# Side-chain choices in a minibinder for an ECF sigma factor

The target is an RNA polymerase sigma-70 factor of the ECF subfamily from Solirubrobacterales, or possibly one domain of it: MRVDVAFEDRAERRLIKRLARRDPAAVRELYALHGRTTFGFLLRLLGDRAAAEDVQQQVFLEAWQRGDRYDPARGNLLAWLLTIARSRAVDHLRRRVPEPRDPVSAVALADGAEAARIDELLEQWRLVGVLDQLPPEEADLLRRRFYLEQSQSEIAEATGVPLGTVKTRMTRALGRMRELLEADA

The starting design is a 68-residue minibinder: MKISYKDLIEILEEYAENAKKNEELYDLLKFIIKLFKERAKKEKGEIEPGEVYKMFMKGKKEFEERRR

The site is mostly helical. The target offers nonpolar side chains, including F41, L45, V90, L93, I118, L121, L122 and W125, alongside arginines such as R86, R94 and R96. All structures and binding outcomes here are computed, not measured. Each mutation is made in the binder and judged against the running best, initially the starting design.

## 1. L25→N

L25, in the binder's second helix, rests against target E114 and A115. What is your call on L25→N: keep, cut or indifferent?

Prediction: Cut; modelled binding worsens. The variant cannot be placed reliably on the target. A polar amide probably makes a poor substitute for leucine's nonpolar surface.

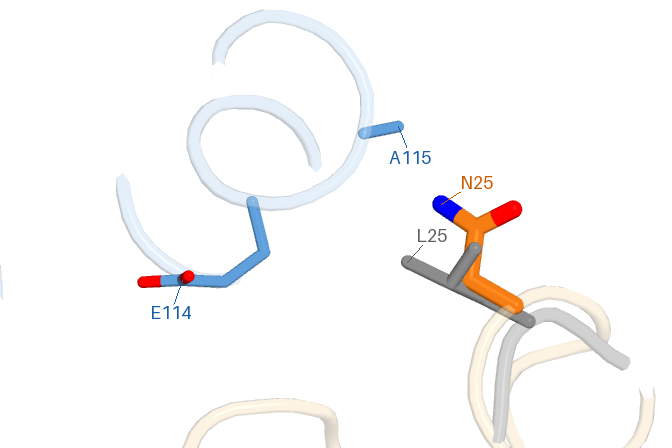
L25→N is laid onto the earlier design's pose, with the old side chain gray, the new one orange, and target E114 and A115 blue. Here and below, any dashes link polar atoms that lie close in one sampled model; only those that persist from model to model count as bonds in the text.

## 2. Y53→G

Y53, in the binder's third helix, lies against target L122 and R126. What does Y53→G mean for target engagement?

Prediction: Much weaker engagement is expected. No dependable binding pose emerges. Glycine removes the whole side chain and tends to destabilize helices, and either effect could contribute.

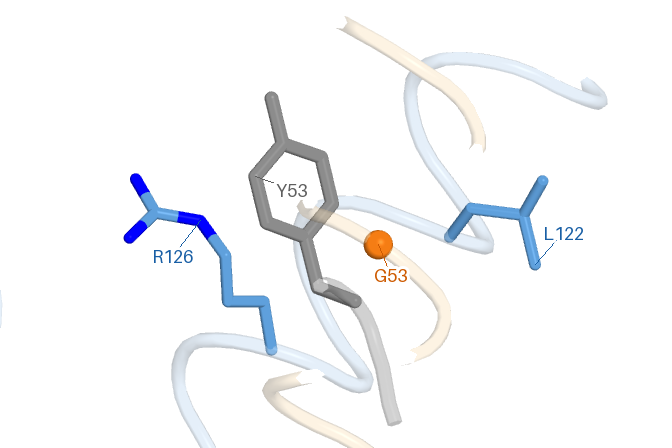
Y53→G is shown with target L122 and R126.

## 3. Y15→E

Y15, in the binder's first helix, touches target R117, I118 and L121, and hydrogen-bonds to R117 and the backbone of L93. How does predicted affinity change with Y15→E?

Prediction: Predicted affinity falls sharply. The binder's placement becomes uncertain. Glutamate could in principle pair with target R117, but losing the ring and bringing a charge beside nonpolar residues likely costs far more.

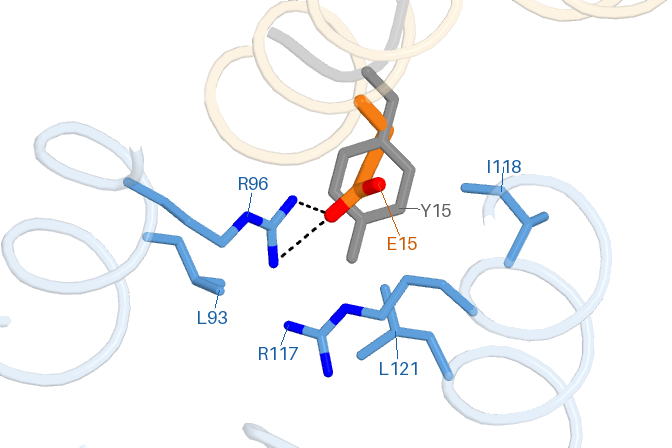
Y15→E is shown with target L93, R96, R117, I118 and L121.

## 4. Y15→F

Binder Y15 offers a ring to target R117, I118 and L121, plus a hydroxyl for hydrogen bonding. True or false: Y15→F would impair recognition of the target?

Prediction: False; recognition is predicted to improve, and this variant becomes the running best. F15 keeps the packing without the hydrogen bonds. The ring seems to be what matters, and the hydroxyl's bonds may not repay the cost of taking it out of water.

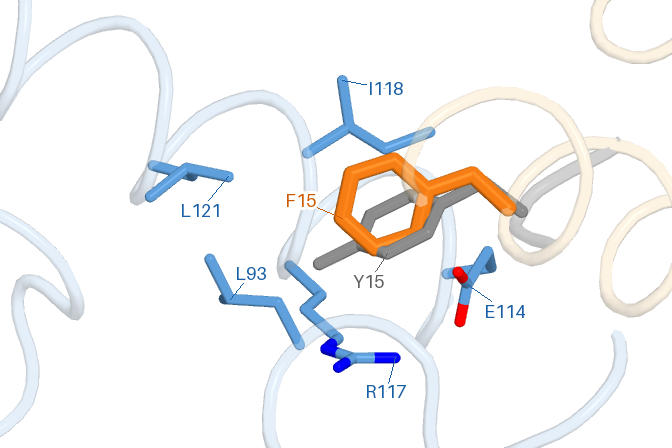
Y15→F is shown with target L93, E114, R117, I118 and L121.

## 5. F15→V

Binder F15 now sits against target R117, I118 and L121. Is F15→V one to keep, cut or treat as indifferent?

Prediction: Cut; computed binding is far worse. The variant finds no convincing pose. Valine is nonpolar too, but is probably too short to fill the ring's space, and it suits a helix less well.

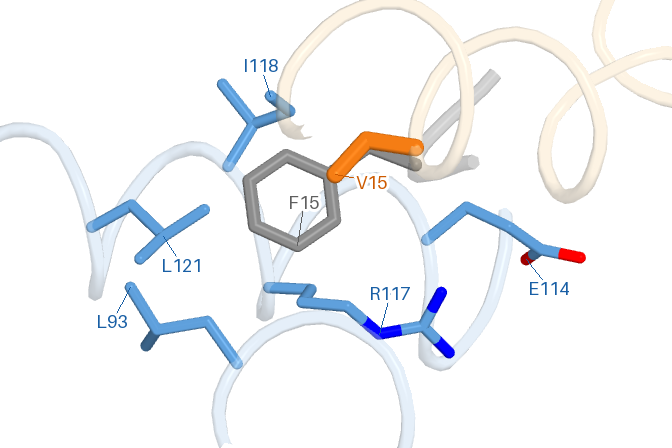
F15→V is shown with target L93, E114, R117, I118 and L121.

## 6. E46→W

E46, on the binder's second strand, forms a salt bridge with target R86 in the starting design but only grazes it in the running best. What follows for engagement from E46→W?

Prediction: Engagement is expected to be much weaker. W46 has no consistent target partner. Binder M1 loses target L45, while binder D7 gains a salt bridge to target R86 and binder F15 reaches target E114. Trading an acid for a bulky ring may shift the interface, though these contacts do not explain so large a loss.

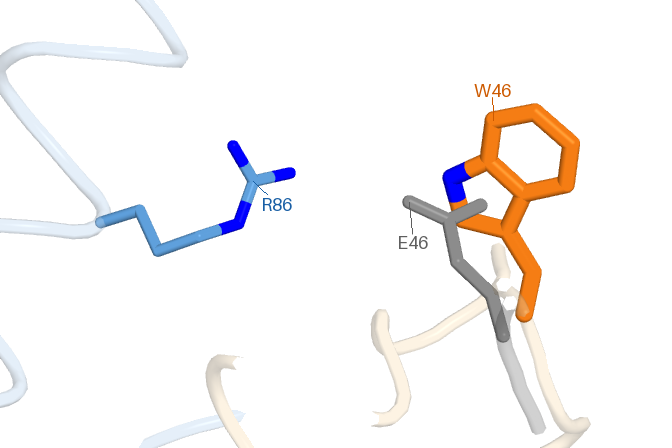
E46→W is shown with target R86.

## 7. D7→I

D7, in the binder's first helix, touches target V90. Which way does predicted affinity move with D7→I?

Prediction: Predicted affinity drops steeply. No trustworthy pose remains, although isoleucine looks like a natural partner for valine. Aspartate may be valuable for its charge near target R86, or for stabilizing the beginning of its helix.

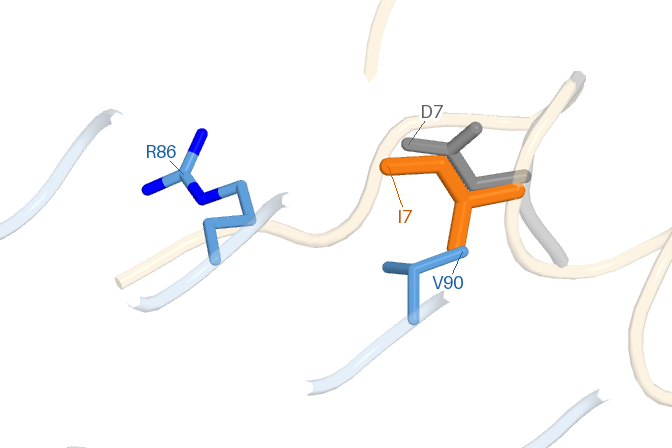
D7→I is laid onto the earlier design's pose, beside target R86 and V90.

## 8. V52→I

V52, in the binder's third helix, meets target W125. True or false: V52→I would impair recognition?

Prediction: False; modelled recognition stays about level, and the running best retains valine. I52 meets the same tryptophan, suggesting that the extra carbon fits but adds little.

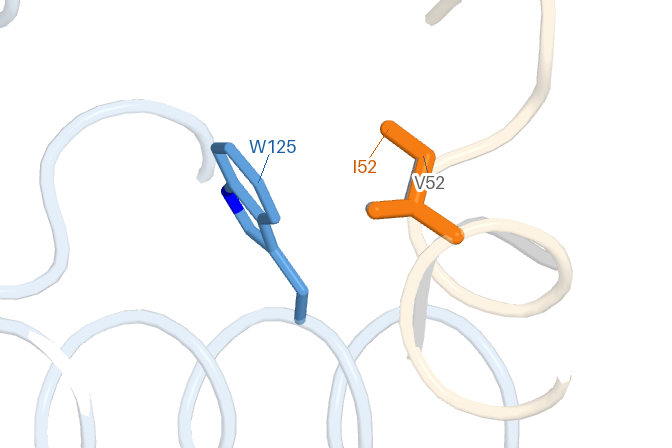
V52→I is shown with target W125.

## 9. I3→V

I3, on the binder's first strand, makes only glancing contact with target W125 in the running best. Keep, cut or indifferent: where does I3→V belong?

Prediction: Cut; predicted binding worsens greatly. The variant has no well-defined placement. So light a contact hardly explains this, but isoleucine may help position the strand, where the backbone of binder K2 hydrogen-bonds to target R86.

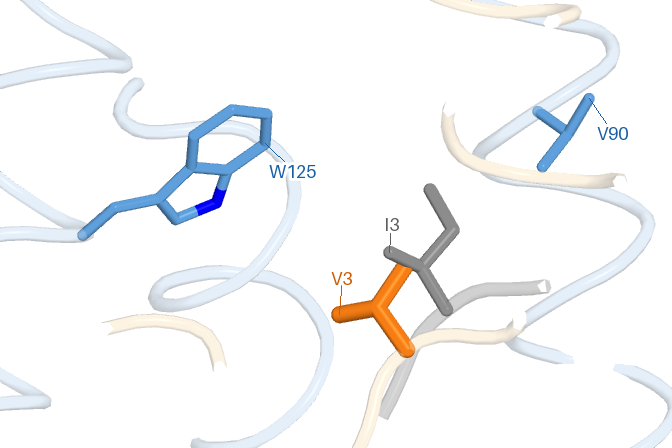
I3→V is shown with target V90 and W125.

## 10. L8→M

L8, in the binder's first helix, leans on target W125. What consequence does L8→M have for engagement?

Prediction: Weaker engagement is expected. M8 still touches that tryptophan, so the contacts give no clear cause. Flexible methionine may fit less snugly than branched leucine.

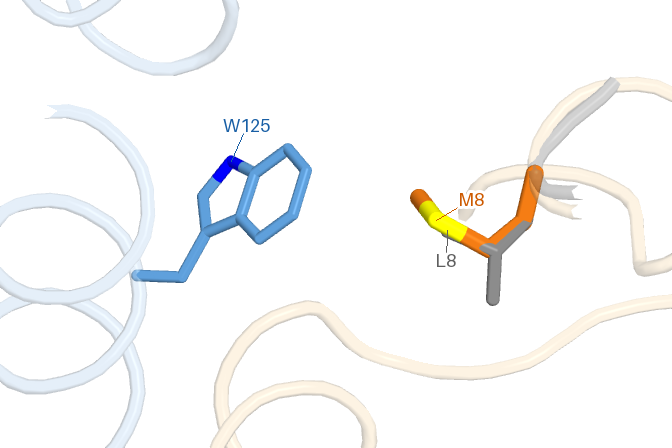
L8→M is shown with target W125.

## 11. M1→Q

M1, in the loop at the binder's N-terminus, nestles against target F41, R44 and L45. What happens to predicted affinity with M1→Q?

Prediction: Predicted affinity falls a long way. Q1 merely brushes target R44 and L82. Binder K2 loses its backbone hydrogen bond to target R86, and binder D7 and E10 lose their packing against target V90 and R94, respectively. New salt bridges, from binder D7 to target R86 and binder E14 to target R94, do not compensate. Methionine likely provides a nonpolar anchor that an amide cannot.

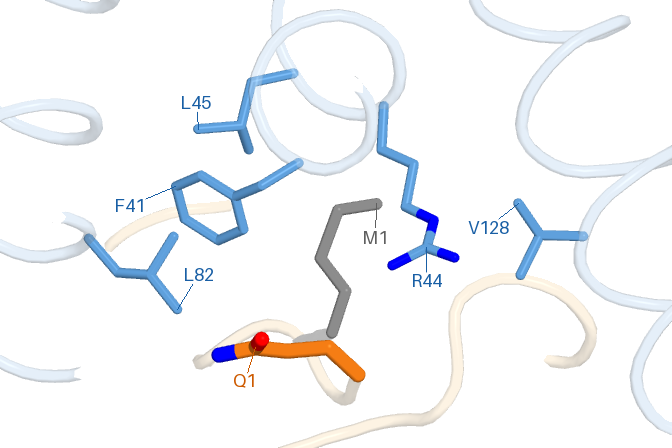
M1→Q is shown with target F41, R44, L45, L82 and V128.

## 12. F56→Y

F56, in the binder's third helix, contacts target L122. True or false: F56→Y would impair recognition?

Prediction: True; recognition is predicted to suffer. Y56 touches target I118 as well as L122, and binder F15 picks up target E114. Added contacts need not help: the hydroxyl may be poorly accommodated on this nonpolar surface.

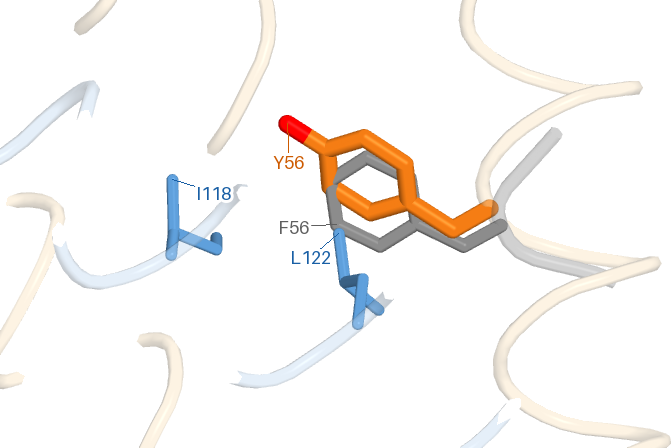
F56→Y is shown with target I118 and L122.

## 13. D7→L

Binder D7 still lies against target V90. How would D7→L affect engagement?

Prediction: Computed engagement is far weaker. The complex has no reliable arrangement. Leucine suits helices better than isoleucine does, so their shared result points toward the loss of the small, charged aspartate as the likelier cause.

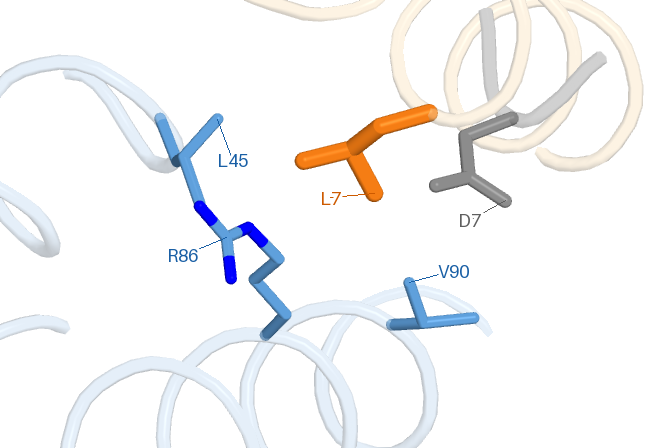
D7→L is shown with target L45, R86 and V90.

## 14. E14→D

E14, in the binder's first helix, lies alongside target R94. What change in predicted affinity comes from E14→D?

Prediction: Predicted affinity rises, and the mutation joins Y15→F in the running best. D14 touches target R94 and R96 and forms salt bridges with both, while binder N18 gains a hydrogen bond to target E114. The shorter side chain appears to hold the same charge in a better place.

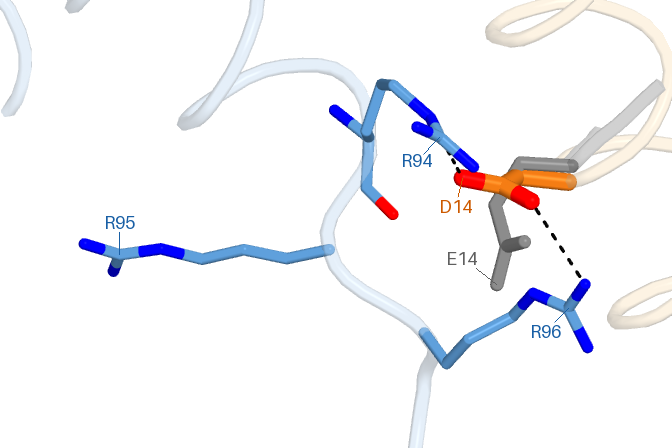
E14→D is shown with target R94, R95 and R96.

## 15. P49→L

P49, in the binder's third helix, contacts target W125. What is your call on P49→L: keep, cut or indifferent?

Prediction: Keep; modelled binding improves, making this variant the running best. L49 retains target W125 and also reaches target L45 and V128. The larger side chain probably fills the nonpolar space between them more fully.

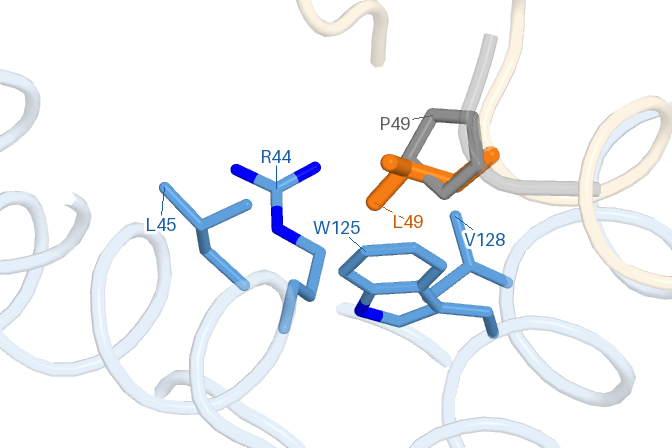
P49→L is shown with target R44, L45, W125 and V128.

## 16. E17→Q

E17, in the binder's first helix, rests against target R96. True or false: E17→Q would impair recognition?

Prediction: False; predicted recognition holds roughly steady, and the running best retains glutamate. Q17 touches the same arginine, and binder F15 adds a contact with target E114. The charge at position 17 seems to contribute little.

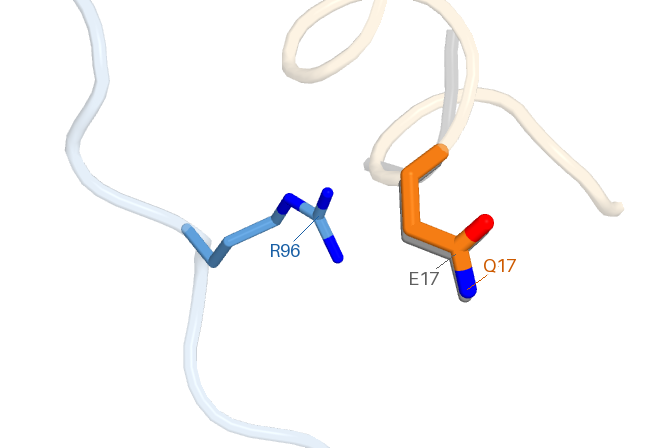
E17→Q is shown with target R96.

## The overall best design

The best design carries E14→D, Y15→F and P49→L. It ranks far above the starting design in predicted binding, and its interface is modelled with confidence.

Its sequence is: MKISYKDLIEILEDFAENAKKNEELYDLLKFIIKLFKERAKKEKGEIELGEVYKMFMKGKKEFEERRR

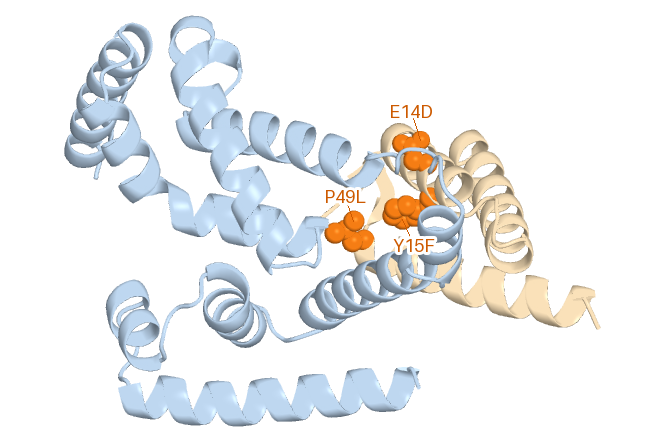
The whole final complex has the target in pale blue and the binder in pale orange, with side chains that differ from the start as orange spheres.

## What this target wants from a binder

The predictions favor well-fitted nonpolar side chains along the target's helices. Binder F15 covers target R117, I118 and L121, and outranks tyrosine, valine and glutamate there. Binder Y53 and F56 bring rings to target L122, and binder L25 lies over target E114, A115 and I118. Binder L8, L49 and V52 gather around target W125, with isoleucine tolerated at 52. Binder M1 meets target F41 and L45, and isoleucine is preferred to valine at binder position 3.

Near the target's arginines, the predictions favor acids in particular places: aspartate at binder position 14 for target R94 and R96, and binder D7 and E46 in the neighborhood of target R86. Binder position 17 accepts a neutral amide.

The modelled results argue against removing the rings at binder positions 15 and 53, adding polar groups at 1, 25 or 56, and replacing the acids at 7 or 46 with bulky nonpolar residues. Even conservative mutations such as I3→V and L8→M are predicted to weaken binding, so shape deserves as much attention as chemical class.